# Interface edits in a minibinder against Lactococcus shikimate kinase

A leucine projecting from a surface helix of Lactococcus shikimate kinase marks the centre of the site, where both helices of an 86-residue minibinder converge. All structures and binding outcomes described here come from computation, and none from experiment.

Target sequence: MSIILIGFMGAGKSTIAKRLGKEVVDLDQLIELRIGMPIADFFAEFSELEFRKVENEIFQEVIEKDWIIATGGGIVENEKNRTALAAHSQVVYLTSDFDTLWQRIINDDLTNRPLAQDKTKAKDLFEQRQKYYEAVADLVVEVAQKSPEEIVAEIQNKWRNE

Starting binder sequence: MSEEERRRRNRFYLERAIEEFRRFIAAARMAVRAGGFGGMPKAELAAQLHVNLERHAAATVARLARQLGDEHAIEFGEEARRLLSQ

Co-folded model of the target and the binder:
Amino acid sequence: MSIILIGFMGAGKSTIAKRLGKEVVDLDQLIELRIGMPIADFFAEFSELEFRKVENEIFQEVIEKDWIIATGGGIVENEKNRTALAAHSQVVYLTSDFDTLWQRIINDDLTNRPLAQDKTKAKDLFEQRQKYYEAVADLVVEVAQKSPEEIVAEIQNKWRNE
Amino acid sequence: MSEEERRRRNRFYLERAIEEFRRFIAAARMAVRAGGFGGMPKAELAAQLHVNLERHAAATVARLARQLGDEHAIEFGEEARRLLSQ
């Protein structure tokens, strides 16, 4: 059964996933492999609606693997994905206050440049998605002021007794 | 920012881009091994993912040229070609 990490950008999903185990995938990377172009180019050429369909198709294929899956922050935008996450038993929400996440976003000059220029838009998106993450999570882990090792230990402890 | 600090930052981002590309190759290998990625036969899937890796490398070259300059973009492109030829 897969372990699925969800959360807003800046939460450290990929970093934590890599420390949890050996068979780790980034869902956005798998999507880019499927579509043969960067996600941003797909949005520009087709639409967000078409992207969410491809995202759901790939998510349905990988959720059944025995992998550690880091998801994009927008995984919760599609109701079909939320339904699959809610039925899944190993969903980890990596959470923090927006200001902490924002500092991480703007300190990564090369990754999130458009959002780094519009804090209000990023905050609105954070607030809109927060309730979705909370609704589907099996474990909520606060990441502020914790080392990656502490975060990994919290996740491992949750399922060690199951 | 000093020139030395800029050189270190640019080297860091170049190396990060190369490592991310290695992980793309690893993800493609995992998908081919799993065999269920869109239901395609493994040989056909491997060929398609190789084409998609080449497209991704080209997009990364363009991005690095804008962010770090032509020298670093060329270096990435050469390394990506080497990695894909393995």
């Amino acid at each position: 059964m897969s372990i699925i990490l969800i959360g807003f950008m800046g939460a450290g999903k990929s970093t934590i996933a890599k420390r949890l185990g050996k068979e780790v995938v980034d869902l956005d990377q798998l999507i880019e492999l499927r579509i043969g172009m960067p996600i941003a180019d797909f949005f520009a050429e087709f639409s967000e609606l078409e992207f969410r369909k491809v995202e759901n198709e790939i998510f349905q294929e990988v959720i059944e693997k025995d992998w550690i899956i880091a998801t994009g922050g927008g995984i919760v935008e599609n109701e079909k994905n939320r339904t699959a996450l809610a039925a899944h038993s190993q969903v980890v929400y990596l959470t923090s206050d927006f200001d902490t996440l924002w500092q991480r976003i703007i300190n990564d000059d090369l990754t999130n440049r458009p959002l780094a220029q519009d804090k209000t838009k990023a905050k609105d998106l954070f607030e809109q998605r927060q309730k979705y993450y909370e609704a589907v999570a099996d474990l909520v882990v606060e990441v502020a002021q914790k080392s990656p090792e502490e975060i990994v230990a919290e996740i491992q402890n949750k399922w060690r007794n199951e | 920012m000093s020139e030395e600090e800029r050189r270190r930052r640019n080297r860091f981002y170049l190396e990060r881009a190369i490592e991310e590309f290695r992980r793309f190759i690893a993800a493609a290998r995992m998908a081919v091994r799993a065999g269920g990625f869109g239901g395609m036969p493994k040989a056909e899937l491997a060929a398609q993912l190789h084409v998609n890796l080449e497209r991704h490398a080209a997009a990364t070259v363009a991005r690095l040229a804008r962010q770090l300059g032509d020298e670093h973009a060329i270096e990435f492109g050469e390394e990506a070609r080497r990695l894909l030829s393995q």

At the start, binder F24, A28, L49 and L53 surround this leucine, target L33. Binder M30 and A34 lie against target W67, while binder Y13 and R16 reach the target loop carrying D108 and L110. Each design is made from the best design so far and compared with it.

## F24K

F24K, in the binder's first helix, is predicted to be beneficial and is carried forward. The phenylalanine rests against target Q29, E32 and L33. Lysine gives up L33 but forms a hydrogen bond to Q29 and a salt bridge with E32, which plausibly suits this polar edge. Binder H56 also engages target E32 and G36, so part of the gain may be indirect.

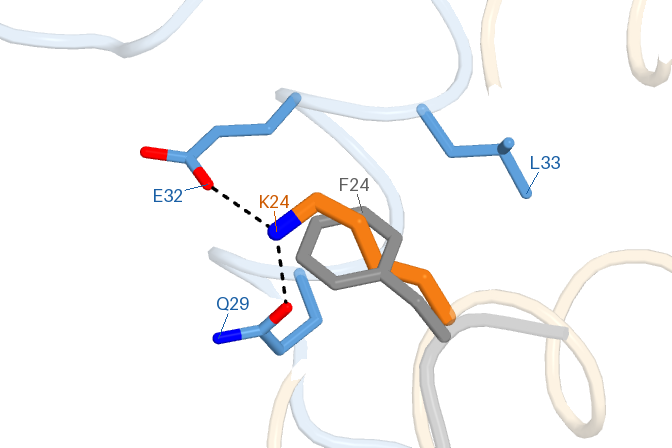
F24K beside target Q29, E32 and L33, with the old side chain gray, the new one orange and target residues blue. Throughout, dashed lines are the polar contacts of just the one model drawn; the text counts only contacts that most of the models share.

## M30Y

With M30Y, the design ranks far worse, and methionine stays. This first-helix residue lies against target E23, V24 and W67. The tyrosine variant cannot be placed reliably on the target, so its contacts are unknown. A rigid ring may not fit where a flexible chain does.

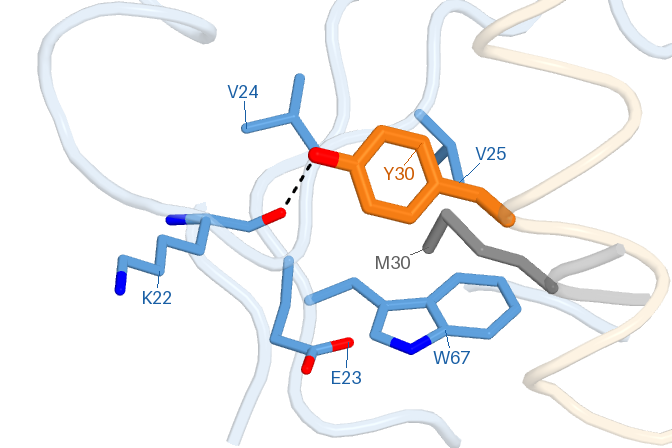
M30Y with target K22, E23, V24, V25 and W67.

## R23E

R23E strengthens the modelled interaction and is kept. Arginine on the first helix places a positive charge near target K18, whereas glutamate forms a salt bridge with that lysine. Turning repulsion into attraction is the likely source of the gain.

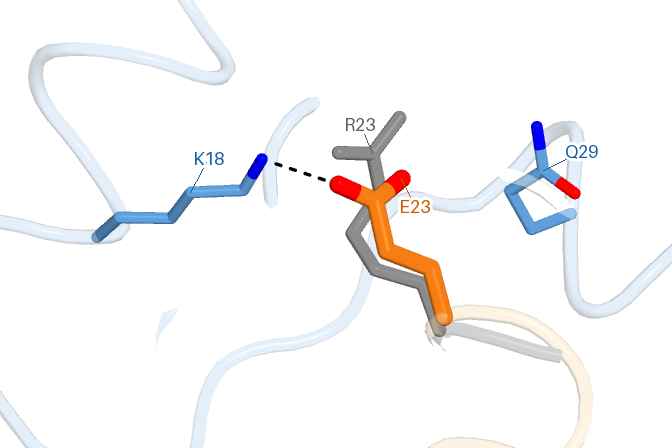
R23E with target K18 and Q29.

## E23Y and H56S

Together, E23Y and H56S are predicted to be strongly deleterious, and neither is retained. Tyrosine still touches target K18 but loses the salt bridge. On the second helix, histidine lies along target E32, G36, M37 and P38 and hydrogen-bonds to the backbone there, while the short serine makes no lasting contact. Either loss could matter, and their shares cannot be separated.

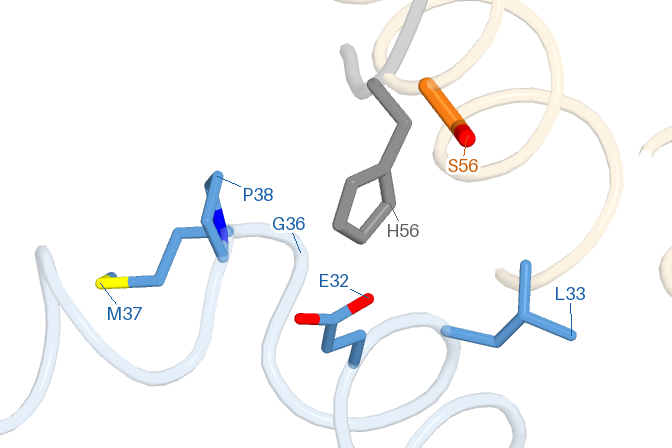
H56S with target E32, L33, G36, M37 and P38.

## A27S

The A27S design ranks worse and is set aside. The first-helix alanine only grazes target V25, L30 and L33, and serine is similarly loose against Q29, L30 and L33. A hydroxyl may be costly to bury beside these leucines. Binder K24 also loses its hydrogen bond to target Q29.

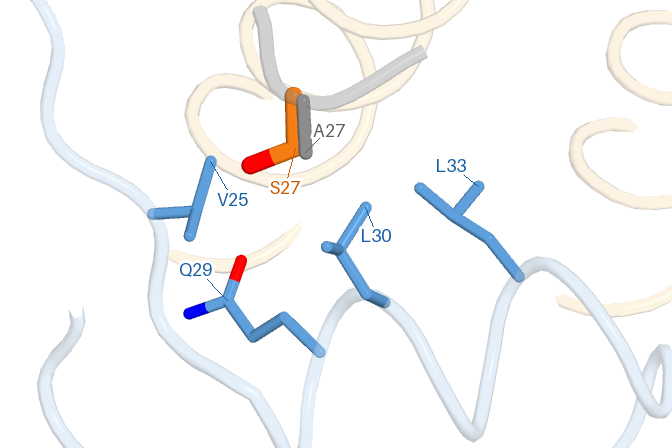
A27S with target V25, Q29, L30 and L33.

## A34Y

The modelled interaction gets weaker with A34Y, so alanine remains. At the end of the first helix, alanine sits against target K65 and W67. Tyrosine keeps W67 and adds a hydrogen bond to target E23, but leaves K65. The new bond apparently does not repay the cost of accommodating a large ring.

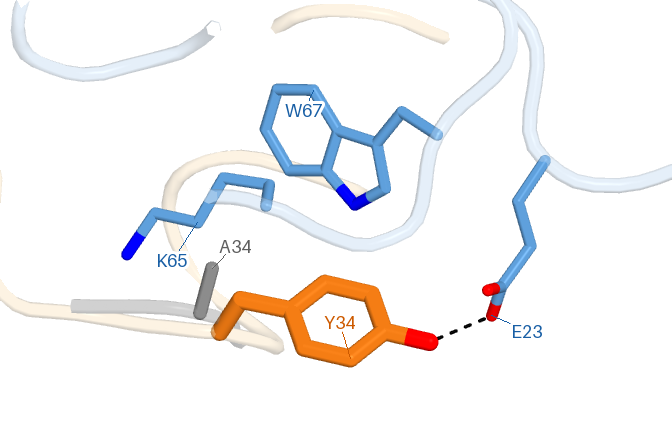
A34Y with target E23, K65 and W67.

## R16L and G38N

Combining R16L with G38N gives a design that ranks far worse, and both edits are dropped. The first-helix arginine holds target D108 through a salt bridge and a hydrogen bond to its backbone, whereas leucine only rests on target L110. In the binder's loop, the glycine backbone hydrogen-bonds to target E61, which asparagine merely brushes. Both edits remove polar interactions, so neither can be blamed alone.

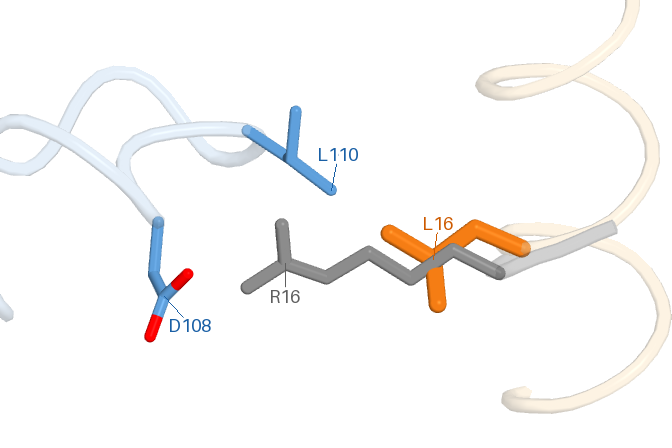
R16L with target D108 and L110.

## A34Q

A34Q is predicted to be strongly deleterious and is not kept. Like tyrosine, glutamine hydrogen-bonds to target E23 and retains W67 while losing K65. The adjacent binder loop also loosens: G35 loses its backbone hydrogen bond to target K65, and F37 leaves target V62 and W67. Both substitutions suggest that position 34 suits a small side chain.

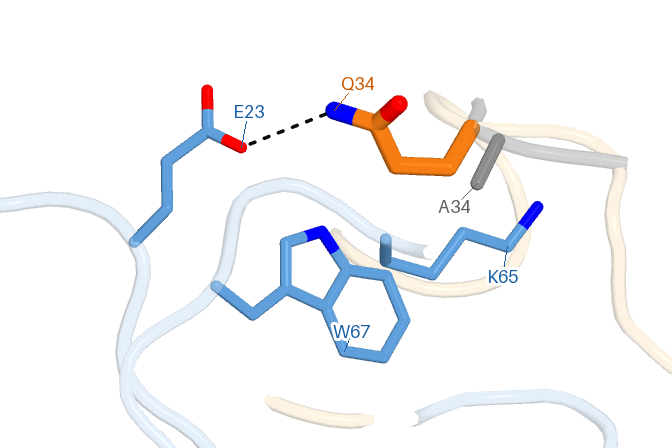
A34Q with target E23, K65 and W67.

## G36L

G36L ranks better, joining F24K and R23E in the best design so far. The binder's loop glycine has no persistent target contact, but leucine reaches target L30 and W67. Neighbouring binder F37 gains target R34 and I58 and a backbone hydrogen bond to E61. The added hydrophobic cover and the shifted loop appear to outweigh lost contacts with target K65 and V62.

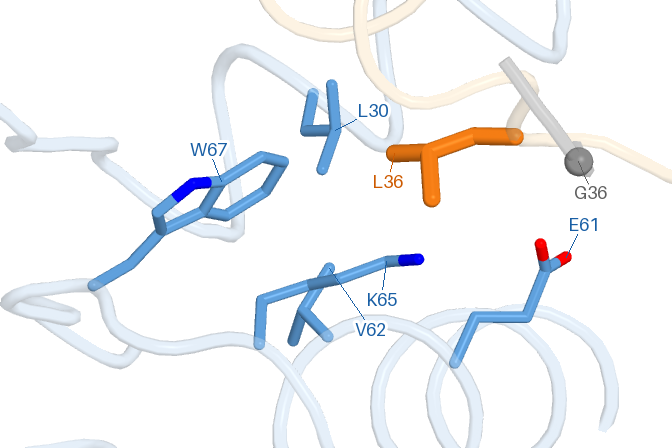
G36L with target L30, E61, V62, K65 and W67, the old binder superimposed on the new pose.

## Y13R and M30L

The pair Y13R and M30L is predicted to be neutral and is not adopted. Early in the first helix, arginine touches target D109 in place of the tyrosine's contacts with L110 and T111. Leucine at position 30 keeps target W67 but loses E23 and V24. An aliphatic residue thus seems better tolerated there than tyrosine, although the two edits could offset each other.

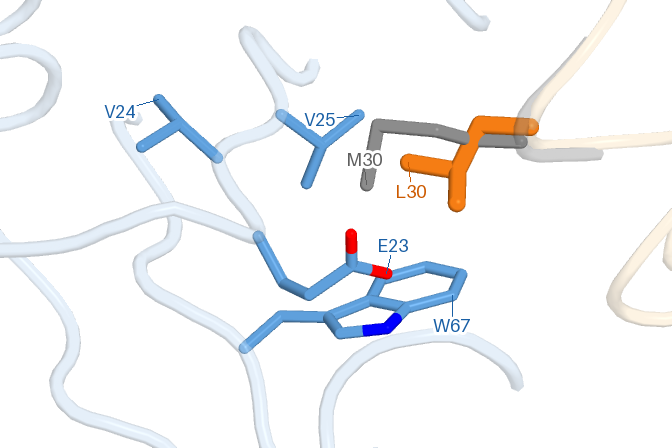
M30L with target E23, V24, V25 and W67.

## E23D

E23D leaves the ranking essentially unchanged, and glutamate stays. The shorter aspartate preserves the salt bridge with target K18, which binder E19 now also engages. Across the variants at binder position 23, negative charge appears to matter more than length.

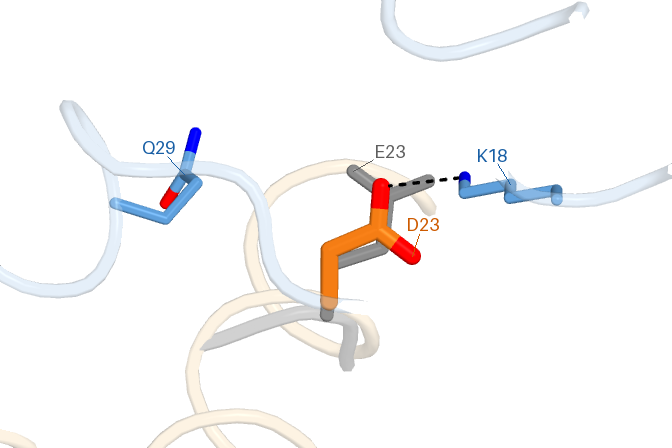
E23D with target K18 and Q29.

## Q67M

With Q67M, the modelled interaction is about as strong as before, and the edit is not carried forward. Glutamine on the second helix only skims target L110 and T111, while methionine settles against L110. This contact may be too peripheral to add much.

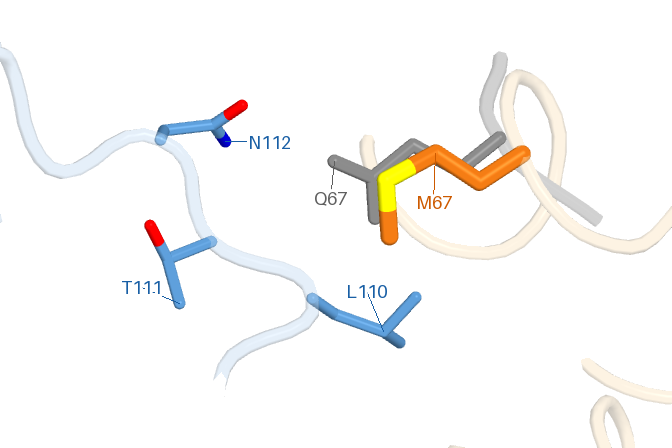
Q67M with target L110, T111 and N112.

## K24L and H56L

K24L and H56L together are predicted to be beneficial, and both are kept. Binder L24 exchanges the lysine's hydrogen bond and salt bridge for packing against target Q29 and L33. Binder L56 gives up the histidine's hydrogen bonds, but still covers target E32, G36, M37 and P38 and adds L33. Binder E23 now hydrogen-bonds to target Q29. Fuller burial of target L33 may explain the gain, although neither edit is tested alone.

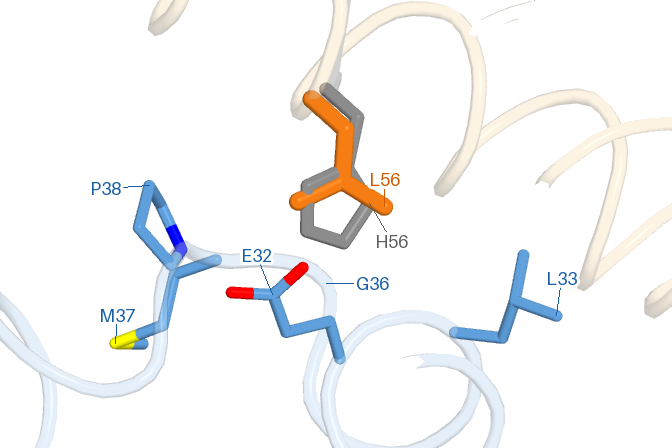
H56L with target E32, L33, G36, M37 and P38.

## E20R

The E20R design ranks level with the best design so far and does not replace it. The first-helix glutamate scarcely reaches target Q29, and arginine makes only glancing contact with Q29 and E32. The absence of a salt bridge in either case may explain why reversing the charge matters so little.

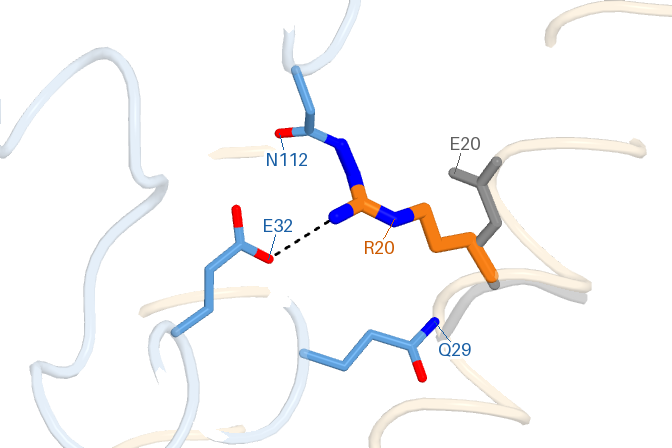
E20R with target Q29, E32 and N112.

## L24F

L24F, which restores the starting residue, is predicted to be neutral, so leucine remains. Phenylalanine keeps target Q29 and trades L33 for E32, while binder L56 loses target P38. Lysine outranks phenylalanine in the earlier background containing H56, so the preference at position 24 may depend on its neighbours.

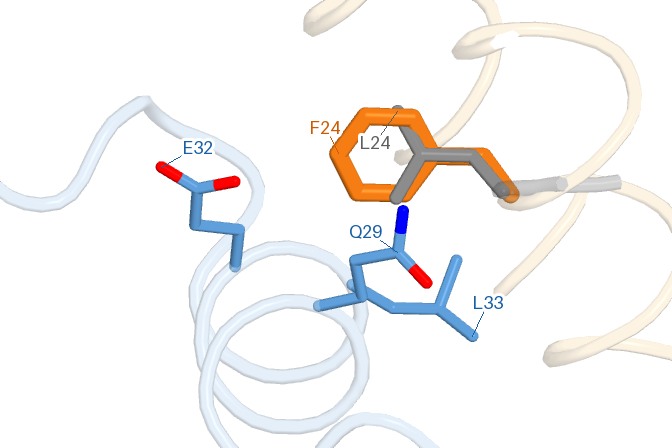
L24F with target Q29, E32 and L33.

## Final design and site preferences

The best design overall carries R23E, F24L, G36L and H56L. It ranks far better than the start, and its interface is predicted with confidence.

Final binder sequence: MSEEERRRRNRFYLERAIEEFRELIAAARMAVRAGLFGGMPKAELAAQLHVNLERLAAATVARLARQLGDEHAIEFGEEARRLLSQ

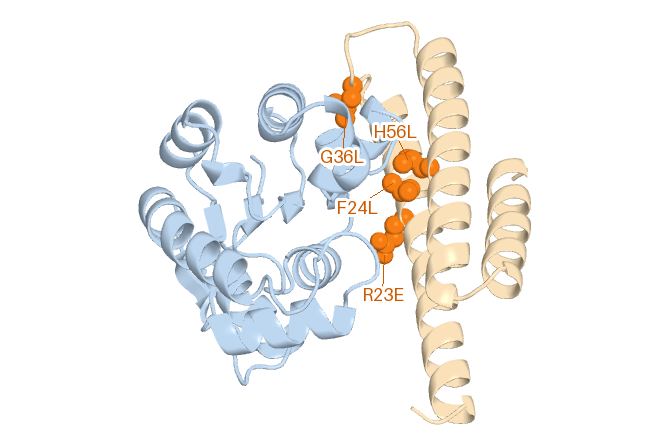
The whole final complex, with the target pale blue, the binder pale orange and side chains that differ from the start as orange spheres.

The predictions favor a nonpolar enclosure around target L33, supplied by binder L24, A28, L49, L53 and L56, with phenylalanine also acceptable at position 24. They also favor hydrophobic cover over target L30 and W67, from binder M30, A34, L36 and F37. Among these positions, 28, 37, 49 and 53 are never varied, so their roles rest on modelled contacts alone.

Around these patches, the predictions favor complementary charge: an acidic residue at binder position 23 facing target K18, and probably arginine at position 16 facing target D108. They disfavor a positive charge at binder position 23, serine at 27, tyrosine at 30 and larger side chains at 34, even those that add a hydrogen bond. Shortening binder residue 56 and replacing binder G38 also look unfavorable, although that evidence, like the evidence for R16, comes only from paired edits.